User: What surface does the binder cover on this target, a leucine-rich repeat-containing N-terminal plant-type domain-containing protein from Selaginella moellendorffii? The binder is an antibody Fv.

Target sequence: MRLSSNIITGRIPPELGQLTQVTGLYLDDNAIAGEIPRSLANLTSLQRMNLAQNRLTGKIPVEFLALKRLRYLNVSHNQLTGAIPDGAPLSTMDPENFAGNPGLCGKPLSPCPTKP

Starting Fv: VH: DVQLQESGPSLVKPSQTLSLTCSVTGDSITNSSWSWIRKFPGNRLEYMGYVFSEGKTGYNPSLKSRISITRDTSKNQYYLDLNSVTTEDTATYYCANRRGSYWGQGTLVTVSA VL: DIVLTQSPATLSVTPGNSVSLSCRASQSLFFELHWYQQKSHESPRLLIKAADTRLSGIPSRFSGSGSGTDFTLSINSVETEDFGMYFCQQKLEKLYTFGGGTKLEIK

This is the structural model for those sequences.
Amino acid sequence: MRLSSNIITGRIPPELGQLTQVTGLYLDDNAIAGEIPRSLANLTSLQRMNLAQNRLTGKIPVEFLALKRLRYLNVSHNQLTGAIPDGAPLSTMDPENFAGNPGLCGKPLSPCPTKP
Amino acid sequence: DVQLQESGPSLVKPSQTLSLTCSVTGDSITNSSWSWIRKFPGNRLEYMGYVFSEGKTGYNPSLKSRISITRDTSKNQYYLDLNSVTTEDTATYYCANRRGSYWGQGTLVTVSA
Amino acid sequence: DIVLTQSPATLSVTPGNSVSLSCRASQSLFFELHWYQQKSHESPRLLIKAADTRLSGIPSRFSGSGSGTDFTLSINSVETEDFGMYFCQQKLEKLYTFGGGTKLEIK
Repeated sequence: MRLSSNIITGRIPPELGQLTQVTGLYLDDNAIAGEIPRSLANLTSLQRMNLAQNRLTGKIPVEFLALKRLRYLNVSHNQLTGAIPDGAPLSTMDPENFAGNPGLCGKPLSPCPTKP
Repeated sequence: DVQLQESGPSLVKPSQTLSLTCSVTGDSITNSSWSWIRKFPGNRLEYMGYVFSEGKTGYNPSLKSRISITRDTSKNQYYLDLNSVTTEDTATYYCANRRGSYWGQGTLVTVSA
Repeated sequence: DIVLTQSPATLSVTPGNSVSLSCRASQSLFFELHWYQQKSHESPRLLIKAADTRLSGIPSRFSGSGSGTDFTLSINSVETEDFGMYFCQQKLEKLYTFGGGTKLEIK
């Protein structure tokens, strides 16, 4: 599924998590807002997800650690915050795929600040 | 204005170590991920390996035990070391960012007795 | 081991005519196929990213298409400045690979 480089607005519908046979999800370069739905972790066949260059907020769902086949995640140039879920597959990905989110920290980016 | 420039010897003898420097200006090397690529006579390109912005490296399996990519963040430079070279390592060597948007000019290295 | 096969190896064209360059992958790349141009004595220049997305500053006569295993670079109305080597590159894996190249030369 590829809808890259359009003028798509609104939020990622949680119902996309029902498309369990999808192996690639490309929604990059749009004006999509809101948070990344945790239901995208239901895409157990997913190998590649590109959400770069949108207006996404909130955290990367910790449930994404369950995506055993995921080889590529790009969330660069959004407004995401918090710690990147600690572990494979996310911790082994190219750090540039998380860049452009000033609020993100943790592998493969710099460590998060120590909690008070 | 990010600029990359390769430097090092143009001639290396077989069995020696080929050592090249990529000098980066216009941004810190810790803000990007970087690559070494070479072009053989006959116009074949080979991706040699990378270093991520946080310091992890990855190497082409064909070069596995011979290649090392390191960096010196205080000099804003990253390096290629290729040991035990043969005449088959004769090529033009390029440094580039991993996005492929910035490349050095390339440096020809000849391996010859 | 992702192998990229480019064809033809050499393509002779009269300026003003249009051409298509082929890149076939040994496994699905989804859309992670990128096109570079390299002229004599220059470094490679990225033209098309992600199969079909032209970089800023690249003339509109260049276009990319395809997905999966079959990809095409098209050049409409070739200009004299377009002659040189064209390479495809996969970025599906962290260790990239290049195709063998197509030489575009004047007929």

Reply: The site in question runs across the target's strands and into neighbouring loops and helical turns, mixing aromatic, polar and charged side chains. All structures and binding effects here are computed, with no experimental measurement behind them. Binder residues carry H: or L: for the heavy or light chain, and target residues have no prefix. Numbering is sequential along each chain, with no antibody scheme. Each variant is compared with the parent, the best design up to that point.

User: Is predicted binding gained or reduced with L:F30Y, in CDR-L1?

Reply: Reduced. The substitution adds a hydroxyl to the ring, but neither the starting design nor the variant has a reliable pose, so contacts cannot explain the loss.

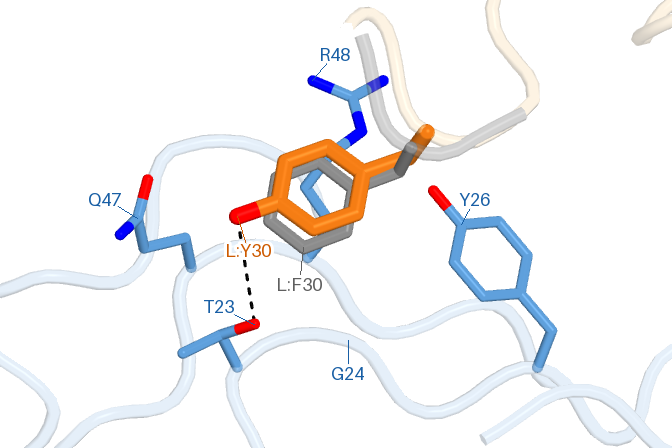
L:F30Y near target T23, G24, Y26, Q47 and R48, with the old side chain gray, the new one orange and target residues blue. In every panel, a dashed line is a polar contact in that particular model; only those that persist from model to model count as bonds in the text.

User: Does L:L92E, in CDR-L3, improve the modelled fit to the target?

Reply: No, predicted binding worsens. A hydrophobic side chain becomes an acid, and the placement of the Fv stays too uncertain to identify a partner for either.

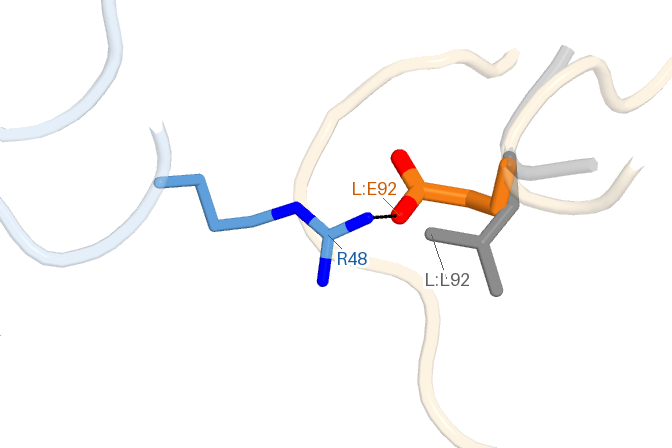
L:L92E near target R48, with the old binder overlaid on the new pose.

User: True or false: the L:F31G variant would outperform the parent.

Reply: False, it is predicted to underperform. Glycine removes an aromatic side chain from CDR-L1 and allows more backbone freedom. Either could matter, but there is no dependable pose to check.

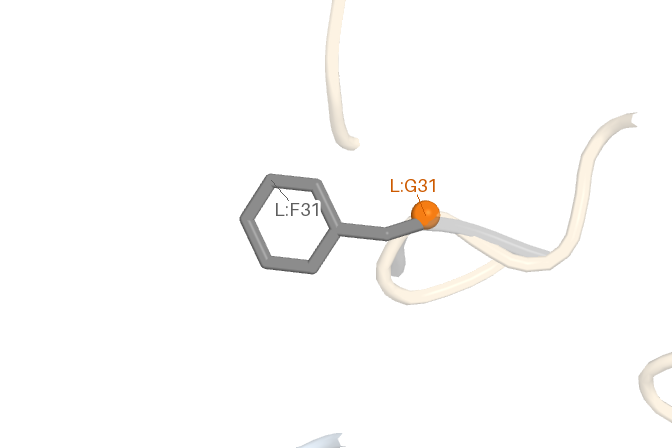
L:F31G with the old binder overlaid on the new pose and no target residue close enough to draw.

User: Would you expect H:F52L, in CDR-H2, to destabilise the complex?

Reply: Yes, the modelled complex is likely destabilised. Leucine keeps the hydrophobic character and gives up the flat ring. With both poses unresolved, no particular contact can be blamed.

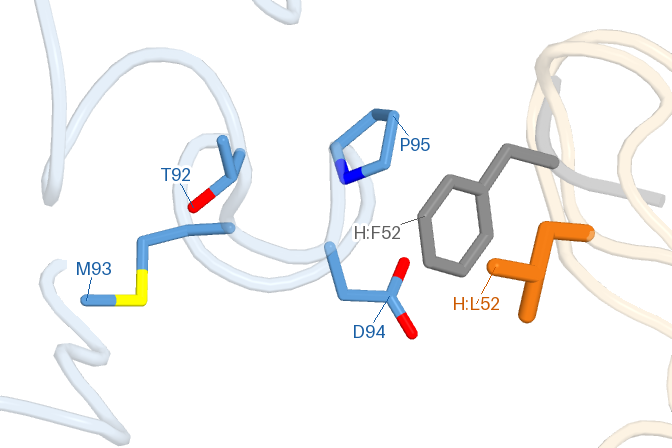
H:F52L near target T92, M93, D94 and P95.

User: Is binding gained or reduced with L:K94M, in CDR-L3?

Reply: Reduced, by prediction. Methionine is nearly as long as lysine but uncharged. The binder still has no settled position, leaving the cause open.

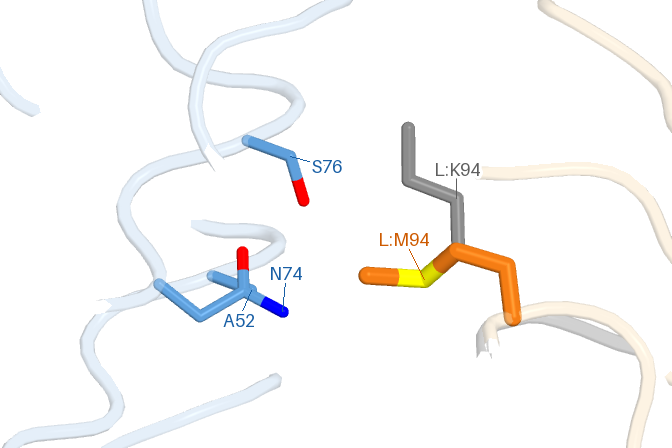
L:K94M near target A52, N74 and S76, with the old binder overlaid on the new pose.

User: Do L:F30T and L:A50S together improve complementarity?

Reply: No, computed binding worsens. Small hydroxyl-bearing side chains replace a ring in CDR-L1 and a methyl group in CDR-L2. No trustworthy pose emerges, and their effects cannot be separated. The starting design remains the parent.

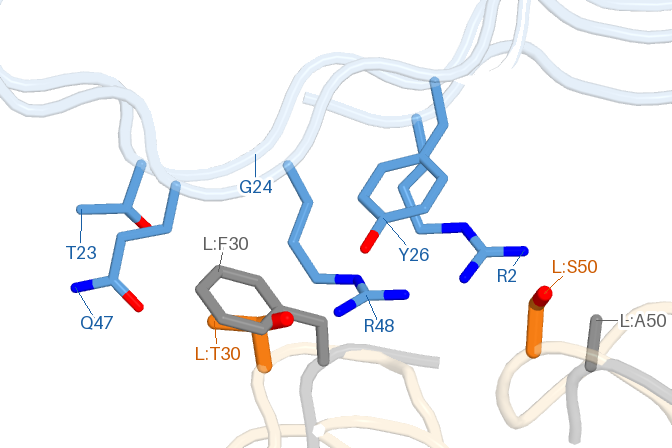
L:F30T and L:A50S near target R2, T23, G24, Y26, Q47 and R48.

User: True or false: L:A50Q would beat the parent at binding the target.

Reply: True, it is predicted to do better. Where the parent has no reliable pose, this variant has one, with the backbone of L:Q50 hydrogen bonding to target R2. A backbone bond does not itself require glutamine, so the longer polar side chain may help indirectly, by settling CDR-L2 against the target. L:A50Q is carried forward.

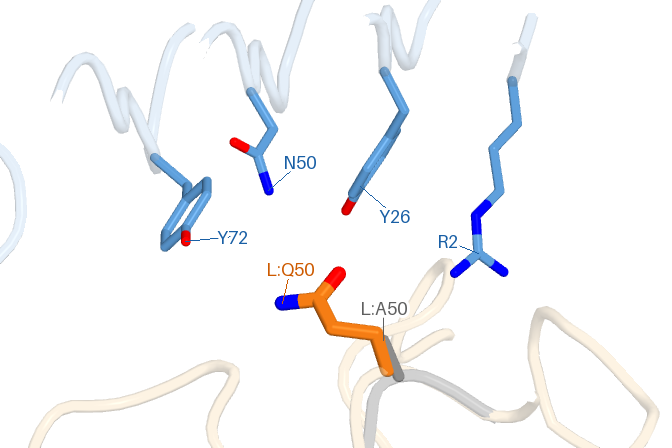
L:A50Q near target R2, Y26, N50 and Y72.

User: Would you expect L:F31W to destabilise the complex?

Reply: No, the prediction is a more stable complex. L:F31 packs against target R2 and Y26, and tryptophan keeps those contacts while also reaching M1. A broader ring plausibly covers more of this patch, where methionine, tyrosine and the long arginine side chain all offer packing surface. That also fits the earlier loss with glycine. L:F31W joins the parent.

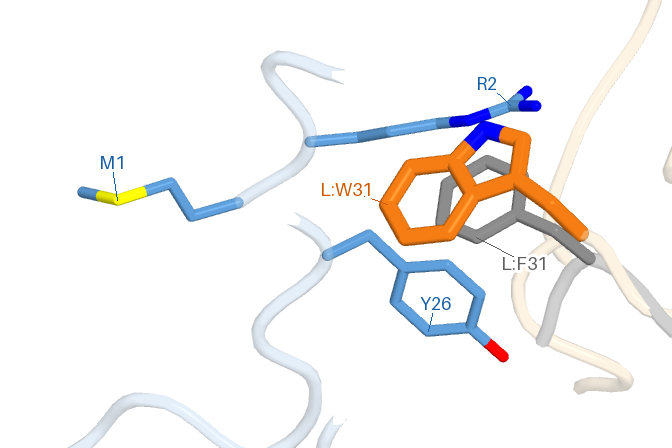
L:F31W near target M1, R2 and Y26.

User: Is binding gained or reduced with H:F52Y plus H:K56I, both in CDR-H2?

Reply: Reduced, in the model. H:F52 lies against target M93, D94 and P95, while tyrosine retains only D94 and P95. Neither lysine nor isoleucine at H:56 holds a steady contact. The lost M93 packing may contribute, but the result belongs to the pair, and the parent stays as it is.

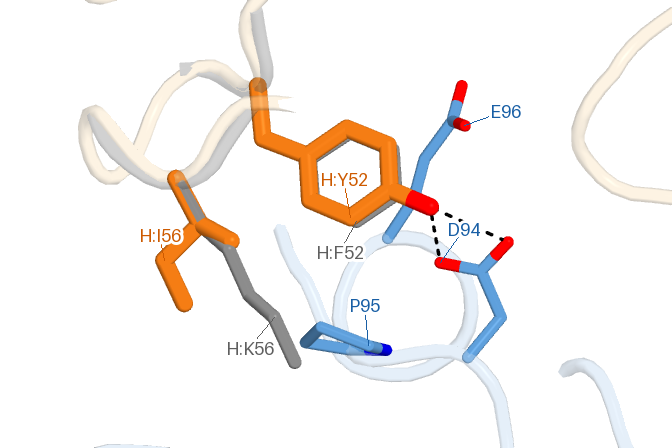
H:F52Y and H:K56I near target D94, P95 and E96, with the old binder overlaid on the new pose.

User: Does L:K94R improve complementarity at the interface?

Reply: No, predicted binding worsens. L:K94 hydrogen bonds to the backbone of target T92. Arginine preserves that bond and adds a salt bridge to D94, so the contacts do not account for the decline. An extra charge pair does not guarantee a better interface, and lysine stays.

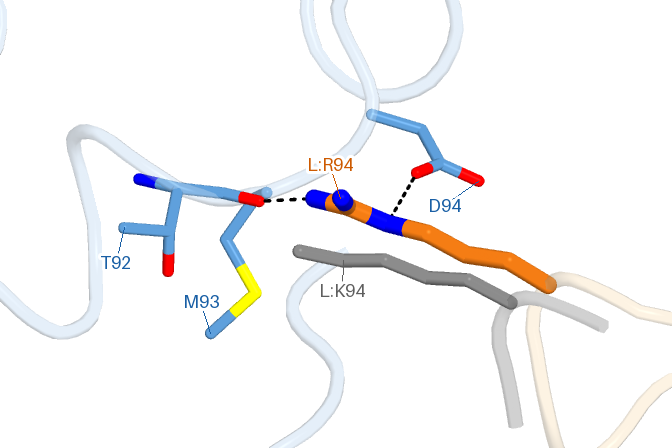
L:K94R near target T92, M93 and D94.

User: True or false: a variant combining H:K56I and L:L92Q would outperform the parent.

Reply: True, it comes out ahead in the prediction. H:K56 has no lasting contact, whereas isoleucine now packs on target P95, a natural match between a branched hydrocarbon and a proline ring. Meanwhile, L:L92 packs on R48 and hydrogen bonds to it through its own backbone, but glutamine only grazes that residue. The P95 contact is a tempting explanation, though neither substitution is tested alone. Both are carried forward.

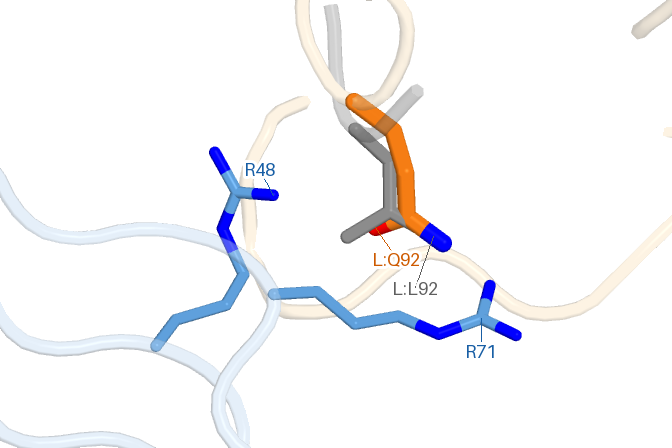
L:L92Q near target R48 and R71.

User: On this parent, would you expect L:K94R to destabilise the complex?

Reply: Yes, it is predicted to be much less stable. Lysine here only brushes target T92 and D94, yet with arginine the pose is no longer reliable. Such light contacts do not explain so large a loss. The bulkier tip may be hard to accommodate, but that is conjecture.

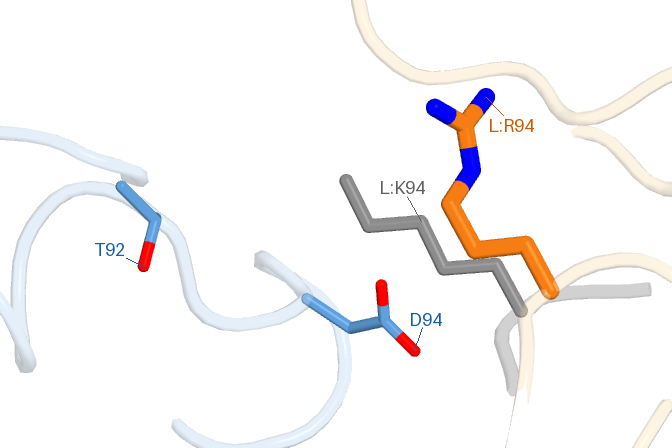
L:K94R near target T92 and D94, with the variant overlaid on the earlier design's pose.

User: Is binding gained or reduced with H:F52L in the present background?

Reply: Sharply reduced, according to the prediction. H:F52 now rests on target P95 and E96, and with leucine the binder loses its defined placement. Aromatic faces pack well against proline, so the likely inference is that hydrophobicity alone cannot replace the ring. Phenylalanine stays in the parent.

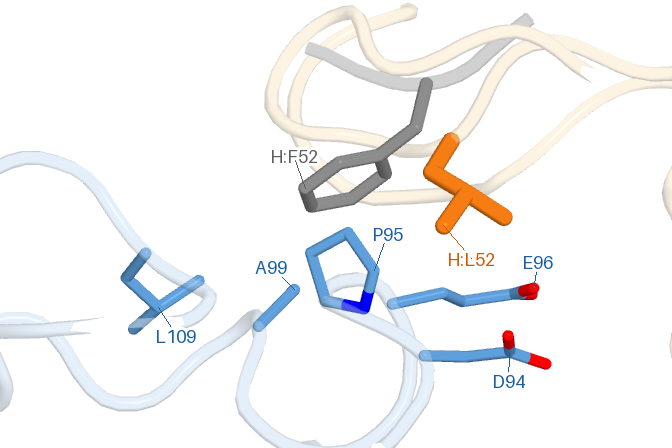
H:F52L near target D94, P95, E96, A99 and L109, with the variant overlaid on the earlier design's pose.

User: Does H:F52Y together with H:S101P improve complementarity?

Reply: Yes, modelled binding improves. Tyrosine keeps the packing on target P95 and E96. At H:101, in CDR-H3, neither serine nor proline contacts the target steadily, but nearby H:R99 gains salt bridges to D94 and E96 and also packs on E96. Proline restricts the backbone and may hold the loop so that this arginine meets the acids. Still, neither substitution is isolated, and H:F52Y also appears in an earlier losing pair. Both enter the parent.

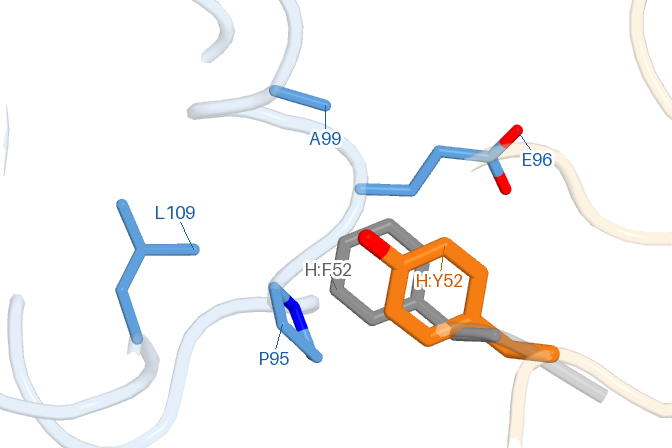
H:F52Y near target P95, E96, A99 and L109.

User: True or false: H:Y52N would outperform the parent.

Reply: False, it is predicted to fall far short. Tyrosine's packing on target P95 and E96 gives way to glancing contact with D94, P95 and E96. The backbone of H:S53 gains a hydrogen bond to E96, and H:E54 packs on P95. However, H:R98 and H:R99 lose their salt bridges to E96, and L:K49 loses its bridge to D29. Changes across both chains suggest that the ring helps seat the whole Fv, which a small polar amide cannot do.

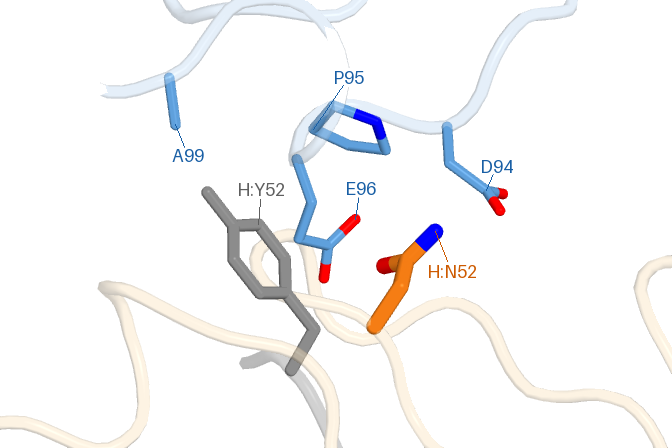
H:Y52N near target D94, P95, E96 and A99.

User: Which design is best overall?

Reply: The one carrying H:F52Y, H:K56I, H:S101P, L:F31W, L:A50Q and L:L92Q. Its predicted binding is far better than the starting design's, and its interface is modelled with confidence.

Final Fv: VH: DVQLQESGPSLVKPSQTLSLTCSVTGDSITNSSWSWIRKFPGNRLEYMGYVYSEGITGYNPSLKSRISITRDTSKNQYYLDLNSVTTEDTATYYCANRRGPYWGQGTLVTVSA VL: DIVLTQSPATLSVTPGNSVSLSCRASQSLFWELHWYQQKSHESPRLLIKQADTRLSGIPSRFSGSGSGTDFTLSINSVETEDFGMYFCQQKQEKLYTFGGGTKLEIK

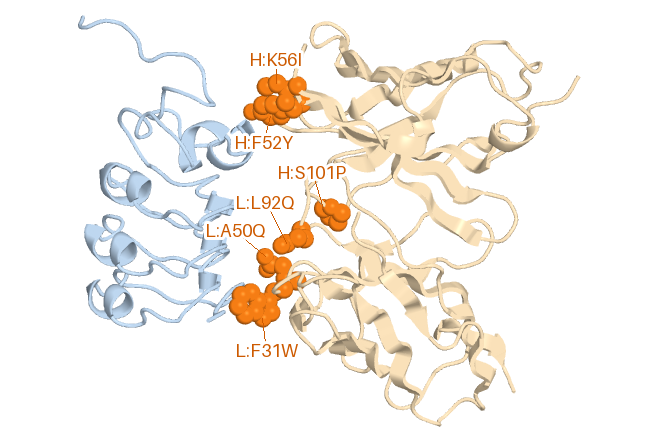
The whole final complex, with the target pale blue, the binder pale orange and side chains that differ from the start as orange spheres.

User: What does this target want from a binder?

Reply: The predictions favor aromatic packing flanked by matched charges, on both sides of the site. For the heavy chain, that means a ring at H:52 against target P95 and E96, with hydrophobic H:I56 also on P95. H:R98 and H:R99 supply positive charge to D94 and E96. H:S33 hydrogen bonds to E96 and H:R99 to N97, while H:P101 may support the loop.

For the light chain, they favor a large aromatic at L:31 over M1, R2, G24 and Y26, beside L:F30 on T23, G24, Q47 and R48. Polar and charged groups surround these rings. L:Q50 hydrogen bonds to R2 and D28, L:T53 to R2, and L:E32 to Y26. Salt bridges join L:D52 to R2, L:E32 to R48, and framework L:K49 to D29. In this design, L:Q92 both packs on R48 and hydrogen bonds to it. Many of these residues are never varied, so their roles rest on modelled contacts alone.

The clearest things to avoid are leucine or asparagine at H:52 and arginine at L:94. With less structural support, the predictions also disfavor glycine at L:31, tyrosine at L:30, glutamate at L:92 and methionine at L:94.